# A nanobody against a bacterial four-helix bundle protein

## The starting design and how it sat

The starting design was a 119-residue nanobody (VHH) that lay across the helices of a bacterial four-helix bundle protein. No binding was measured; all structures and effects described here came from structure prediction.

Target sequence: MARLVVLQIATHTAAAVAAARLVHPVFAKQLVRSSSSVALNIAEGTGRFGRDRLQHYRIAYGSCQEAKTTVEILVLSGHLDRETGRQWWADLHRIGGLLWGLMKSLQ

Starting binder: QVKLEESGGGLVQAGRSLRLSCAASEHLSSIRVAGWFRQAPGKERESVAVIIIRSGSTSYADSVKGRFTISRDNAKKTLYLQMNSLKPEDTAVYYCAALKDSPDLEISWGQGTQVTVSS

Predicted structure:
């Protein structure tokens, strides 16, 4: 249940980021990379067991925190409108909470 | 909302330095990301330097890398922009801005300080 929901949110978020075609010399590419890393590592972890699963979820969690901060920077710099930024930030925040629960259940 | 006040602007010859200050009404721990921005006449406001308050990590526009340094002093609730090797193209109104630590992603702006670089 939680792993299906977190993958769905992460996949939709990565697709939305890519589709927005943001322009920033540093952070636009970083957001594409970090948001896709979240989705890809969740998917990889879902197909694995034990320590391998936990490792991929930890990478996804780190990428999620990076993406949240990158959204904040892009909003501050005027390269991402505030309302879209709030939506993506909220989704990334929810992904982080779901990943935290999944990781704790594997310990 | 965080109140921000810039100071330290002025007229300066090319090749010289200035330090801008931005006093915040709150402790900087309430801020996630802050930065310095500038707007030249007839141009759009552009990002100059950004700092992630908790980590101290910084990022700069290509046009100012190696010449400008953003920093903060938590005790004084102040952000700084050290501007070295100033060029006439650095002439602009400089603004500080802060994004508060909240899910609203609300930005507070200062009123700006003029920097004029003469050749």

Numbering runs sequentially along each chain, not by an antibody scheme.

Most contacts fell on the target helix carrying T69 to S77. In the binder's CDR1, R32 hydrogen-bonded to target T69 and formed a salt bridge with E72, while V33 lay against E72 and L76. Framework residue F37 covered target L76 and S77. In CDR2, V50, I52 and S59 met target I73, T69 and F27, respectively. CDR3 placed L99 and I107 over target V75 and L76, and its P103, D104 and L105 reached the next helix, at target R82, G85, R86 and W89.

Each variant was built on, and compared with, the reference: the best design up to that point, initially the starting one. Replacements always refer to the binder.

## Around target T69 and E72

The first variant was I52->M/A97->H. I52 had rested on target T69, and A97 had grazed L76. The predicted call was that binding went sharply down. No reliable pose emerged. Both new side chains needed more room and may have crowded the helix, but their effects could not be separated.

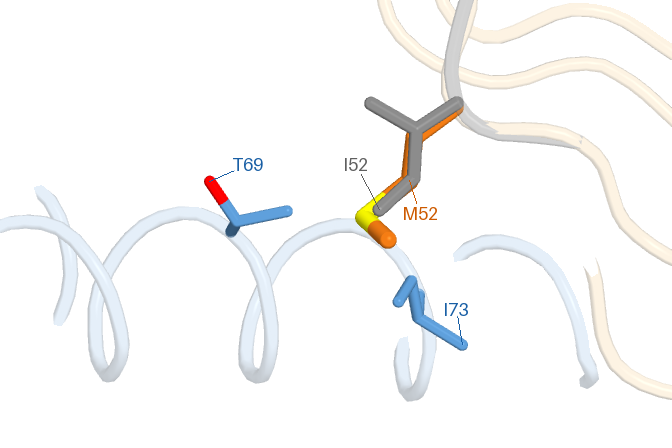
I52->M near target T69 and I73, overlaid on the earlier design's pose, with the old side chain gray, the new one orange and target residues blue. Only one of the repeated predictions is pictured each time, with dashes for its possible hydrogen bonds; the text follows the consensus of the predictions, so the two can differ.

R32->L/P103->R replaced the arginine that engaged target T69 and E72 and the proline lying against W89. Predicted affinity was severely compromised, and the binder could not be placed with confidence. Leucine cannot make arginine's polar bonds, and losing proline may have loosened CDR3; either could have been responsible.

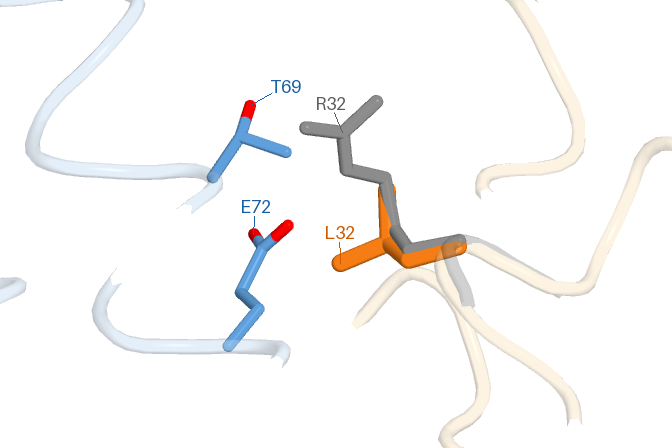
R32->L beside target T69 and E72, overlaid on the earlier design's pose.

## CDR3 between the helices

In L105->F/E106->D, the leucine had nestled among target V75, G85, R86 and W89, with a backbone hydrogen bond to R82, which E106 only brushed. Had the pair been adopted, the target was expected to be held more weakly. F105 kept the leucine's contacts and added V71 and E72, and D106 formed a salt bridge with R82. However, binder R32 lost its hydrogen bond to T69, and L99 came away from V75 and L76. The larger ring may have won local contacts by displacing the rest of the binder.

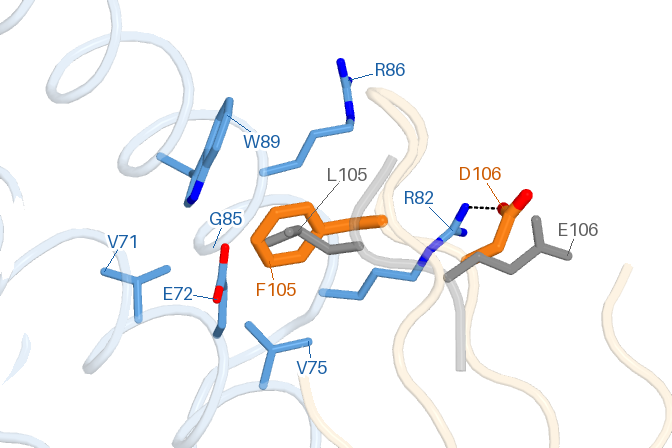
L105->F/E106->D with target V71, E72, V75, R82, G85, R86 and W89.

L99->I altered a residue that covered target E72, V75 and L76. The computed call was flat binding, so the reference stood. Isoleucine touched the same residues, although binder L105 lost its backbone bond to R82. This patch apparently accepted either aliphatic shape.

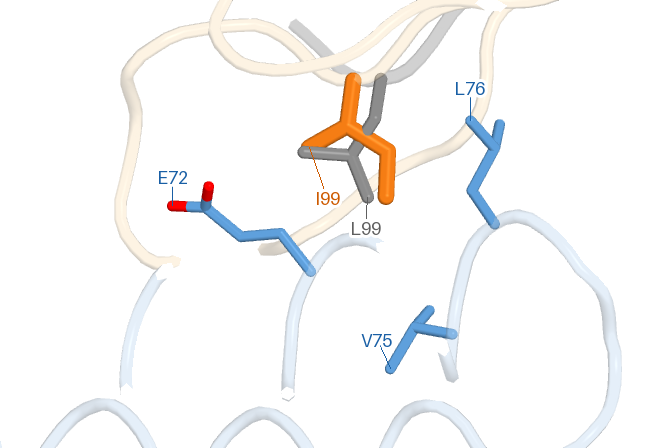
L99->I against target E72, V75 and L76.

## CDR2 and the floor of the interface

I52->N put an amide in place of the hydrocarbon resting on target T69. Modelled affinity was badly compromised, and no dependable pose was found. Although threonine has a hydroxyl, the contact probably relied on nonpolar packing, and a partly buried asparagine would have shed water without necessarily finding a partner.

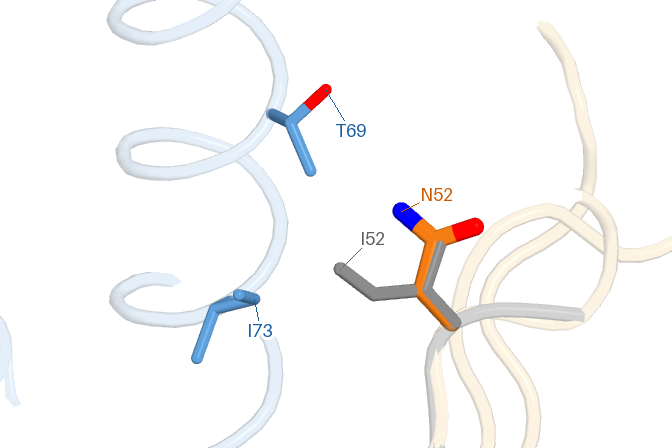
I52->N near target T69 and I73, overlaid on the earlier design's pose.

G35->H/S59->N changed a glycine that skimmed target L76 and the serine against F27. With these replacements, the target was predicted to be held far more weakly. The complex did not settle into a credible arrangement. A histidine ring may not have fitted where glycine had approached the helix, though the asparagine could also have contributed.

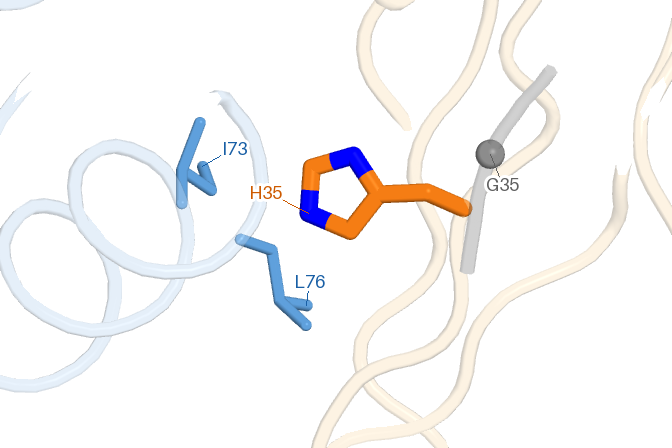
G35->H near target I73 and L76.

S59->G removed the small side chain that touched target F27. The prediction called binding down. G59 made no lasting contact, and binder V50 also lost its packing against target I73. The serine therefore seemed to help seat this side of CDR2, through its own contact or by keeping the backbone less flexible.

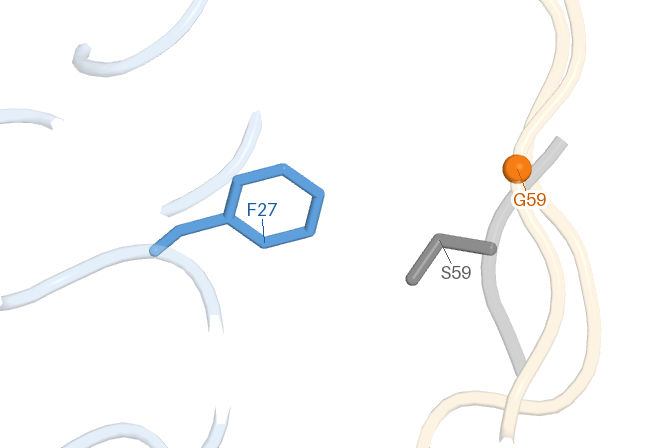
S59->G beside target F27.

## Side-chain shape in CDR3 and CDR2

P103->Y/L105->A replaced the proline on target W89 and the leucine among V75, G85, R86 and W89. Expected affinity fell steeply, with no trustworthy pose. Alanine would have left much of the leucine's space empty, while tyrosine added bulk and removed proline's backbone restraint. Neither was tested alone.

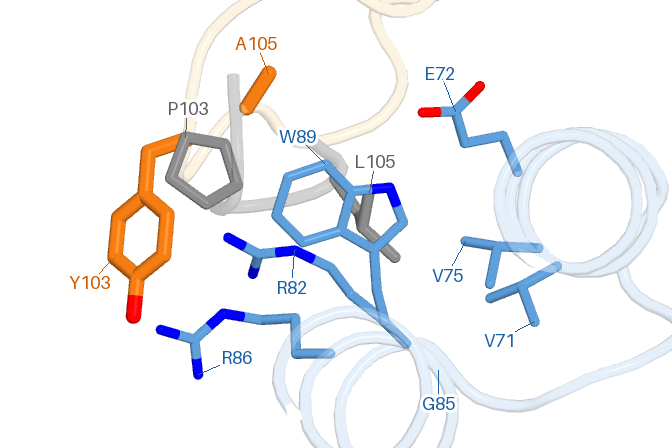
P103->Y/L105->A with target V71, E72, V75, R82, G85, R86 and W89, overlaid on the earlier design's pose.

I107->L exchanged the residue on target V75 and L76 for its isomer. Had it been adopted, the predicted hold on the target would have been much weaker. The binder had no convincing placement. Since size and hydrophobicity were essentially unchanged, the likely issue was shape: isoleucine branches at the beta carbon, next to the backbone, and leucine one carbon farther out.

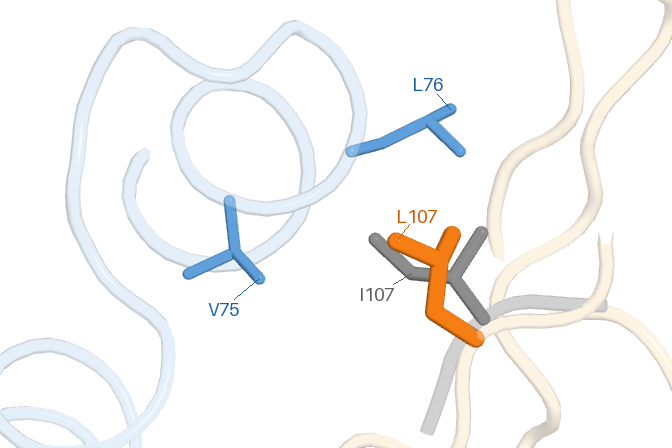
I107->L against target V75 and L76.

I52->V trimmed one carbon from the side chain on target T69. The modelled call was that binding went up, and this variant became the reference. V52 still packed against T69, so the contacts alone did not explain the gain. Given the results with methionine and asparagine, the site probably suited a compact, nonpolar, beta-branched residue.

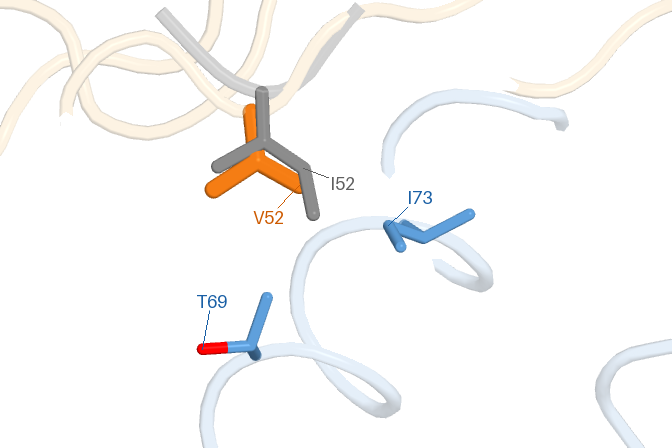
I52->V near target T69 and I73.

## The rim at target R82, R86 and F27

D104->I replaced an aspartate that formed a salt bridge with target R86 and a backbone hydrogen bond with R82. Predicted affinity was heavily compromised. The backbone bond survived, but the salt bridge was gone. Losing the charge beside these arginines may have mattered, as may forcing a beta-branched side chain into this part of the loop.

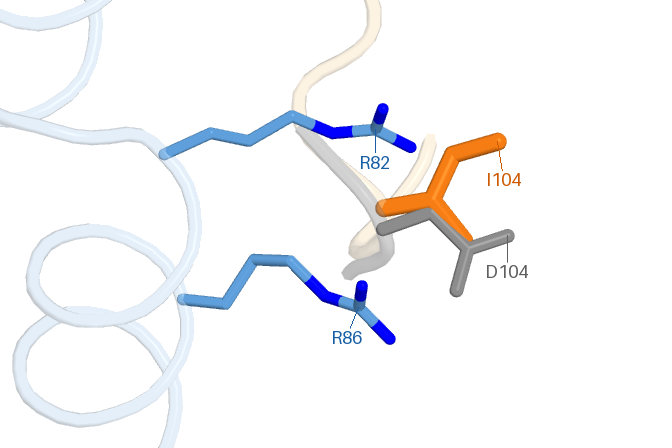
D104->I beside target R82 and R86.

S59->D/A97->I changed the serine on target F27 and the alanine at the edge of L76. The pair was expected to hold the target far less tightly, and it gave no reliable pose. A carboxylate is a poor partner for an aromatic face, and isoleucine may have overfilled the alanine's space. Either could have accounted for the result.

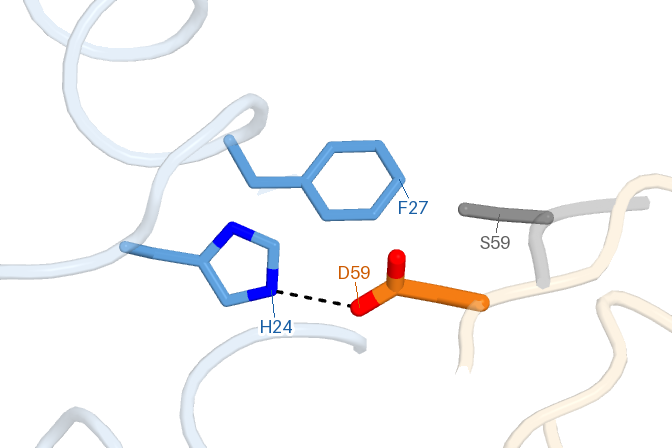
S59->D near target H24 and F27.

## The CDR3 loop and its neighbors

L99->I was tried again on the reference containing V52, where the leucine still touched target E72, V75 and L76. The predicted call was again flat, and the replacement was not kept. I99 retained V75 and L76 but not E72, and binder D104 lost its salt bridge with R86. That this cost so little suggested the bridge alone did not explain the D104->I result.

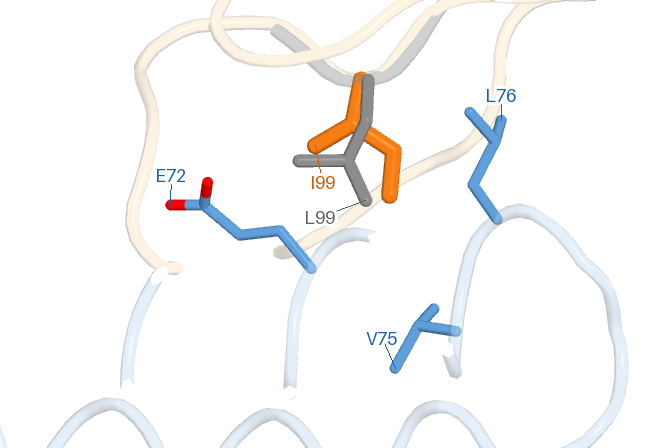
L99->I with target E72, V75 and L76.

R32->G/L99->P removed the arginine bonded to target T69 and E72 and the leucine over E72, V75 and L76. Computed affinity was greatly compromised, and the binding mode became uncertain. Glycine offered no side chain for the polar bonds, while proline may have distorted CDR3. As before, the effect of losing R32 was not isolated.

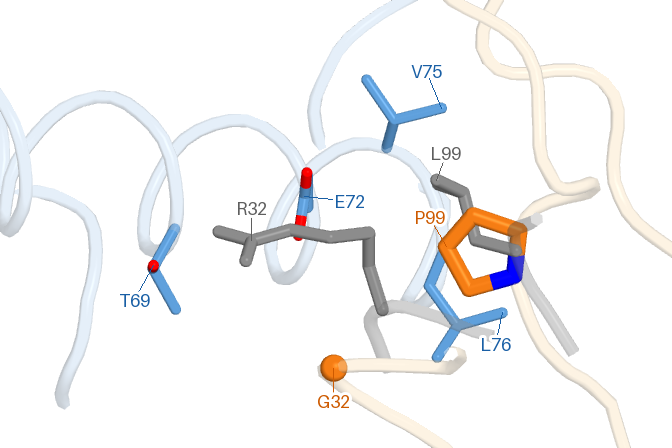
R32->G/L99->P with target T69, E72, V75 and L76.

K100->E/S102->G changed CDR3 residues that had no consistent contact with the target. With both adopted, the target was predicted to be held more tightly, and the variant became the reference. E100 still made no steady contact, and G102 just reached target W89. Such a light touch hardly explained the gain; glycine may have eased the turn before P103, or the charge reversal may have favored the bound loop shape.

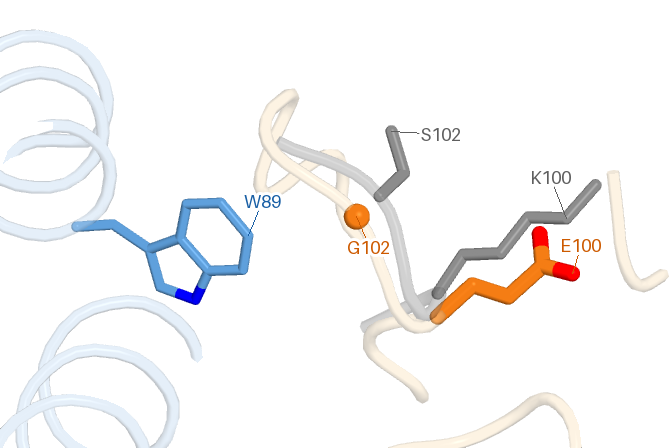
K100->E/S102->G with target W89.

In L99->I/D101->R, the leucine by then touched target E72 and V75, while D101 had no regular partner on the target. The computed call was that binding went up, making this the new reference. I99 packed on V75 and L76, and R101 made no persistent contact. Binder D104 lost its salt bridge with R86, and L105 its backbone bond to R82, so the contacts gave no clear reason for the gain. The earlier neutral results for L99->I pointed toward R101, but the surrounding loop had since changed and the arginine was never tested alone.

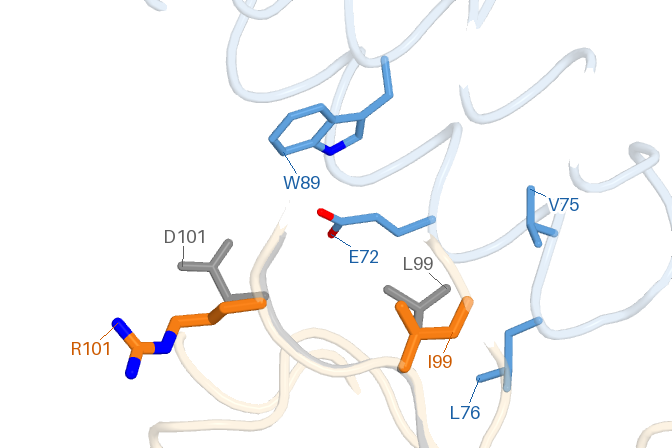
L99->I/D101->R with target E72, V75, L76 and W89.

D104->Y/I107->V replaced the aspartate, now left with only its backbone bond to target R82, and the isoleucine on V75 and L76. Predicted affinity was essentially unaltered, and the reference stayed. Both sets of contacts persisted, and binder V33 gained packing on target I73. Valine preserved the beta branch that leucine had lacked. Tyrosine, unlike the isoleucine tried at 104, is not beta-branched, and it had no salt bridge to displace; either might explain its apparent tolerance.

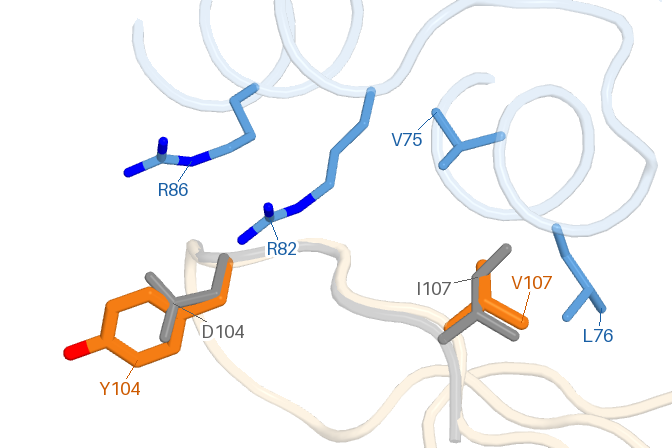
D104->Y/I107->V with target V75, L76, R82 and R86.

V50->T/I107->F altered the valine on target I73 and the isoleucine on V75 and L76. Had these been adopted, the modelled grip would have been far weaker. No well-defined pose remained. Threonine brought a hydroxyl to a nonpolar contact, and phenylalanine was both bulky and unbranched at the beta carbon, so each was a plausible cause.

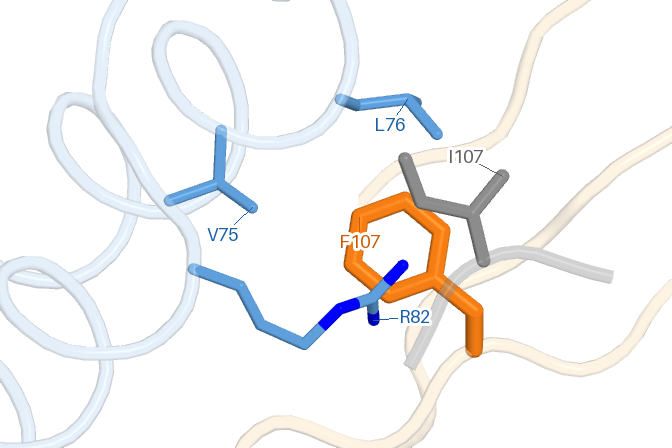
I107->F near target V75, L76 and R82.

G102->M/L105->Y changed the glycine at the edge of target W89 and the leucine among V75, G85, R86 and W89. The predicted call was a steep drop in binding, with no dependable placement of the binder. Methionine may have strained the turn, and tyrosine may have been too large between the helices, echoing the variant with F105.

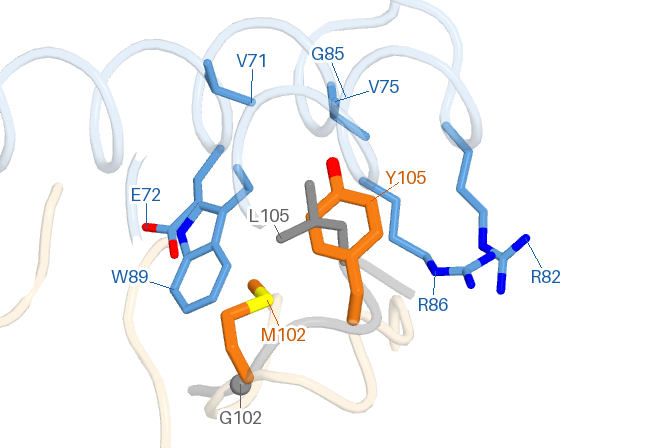
G102->M/L105->Y with target V71, E72, V75, R82, G85, R86 and W89.

## What this target wants from a binder

The best design carried I52->V/L99->I/K100->E/D101->R/S102->G. It had a confidently modelled interface and was predicted to bind far better than the starting design.

Final binder: QVKLEESGGGLVQAGRSLRLSCAASEHLSSIRVAGWFRQAPGKERESVAVIVIRSGSTSYADSVKGRFTISRDNAKKTLYLQMNSLKPEDTAVYYCAAIERGPDLEISWGQGTQVTVSS

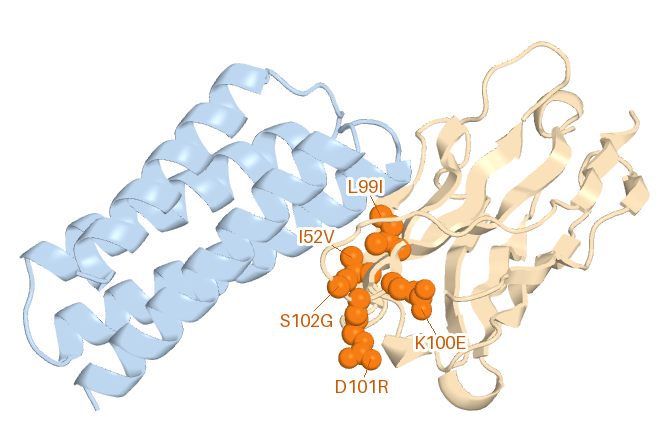
The whole final complex, with the target pale blue, the binder pale orange and the side chains that differ from the start shown as orange spheres.

The predictions favored closely fitted nonpolar side chains over target I73, V75 and L76, supplied by binder V33, F37, V50, I99 and I107. Position 99 accepted leucine or isoleucine, whereas 107 appeared to need a beta branch. Valine was the preferred residue at 52, against target T69, and serine at 59, against F27. Binder L105 filled the space between target V75 and W89, with P103 alongside. Every variant that changed either fared worse, as did those removing R32 from target T69 and E72, though all of these included a second replacement.

The salt bridge to target R86 appeared dispensable, while binder D104 kept its backbone bond to R82. CDR3 positions 100 to 102 barely met the target, yet were changed in variants with better predicted binding, perhaps through loop shape or charge.

The predictions argued against asparagine at 52, glycine at 59, isoleucine at 104 and leucine at 107. Less directly, they discouraged added bulk at 35 and 97 and aromatic rings at 105 and 107. Overall, they favored a precise fit over a larger set of contacts.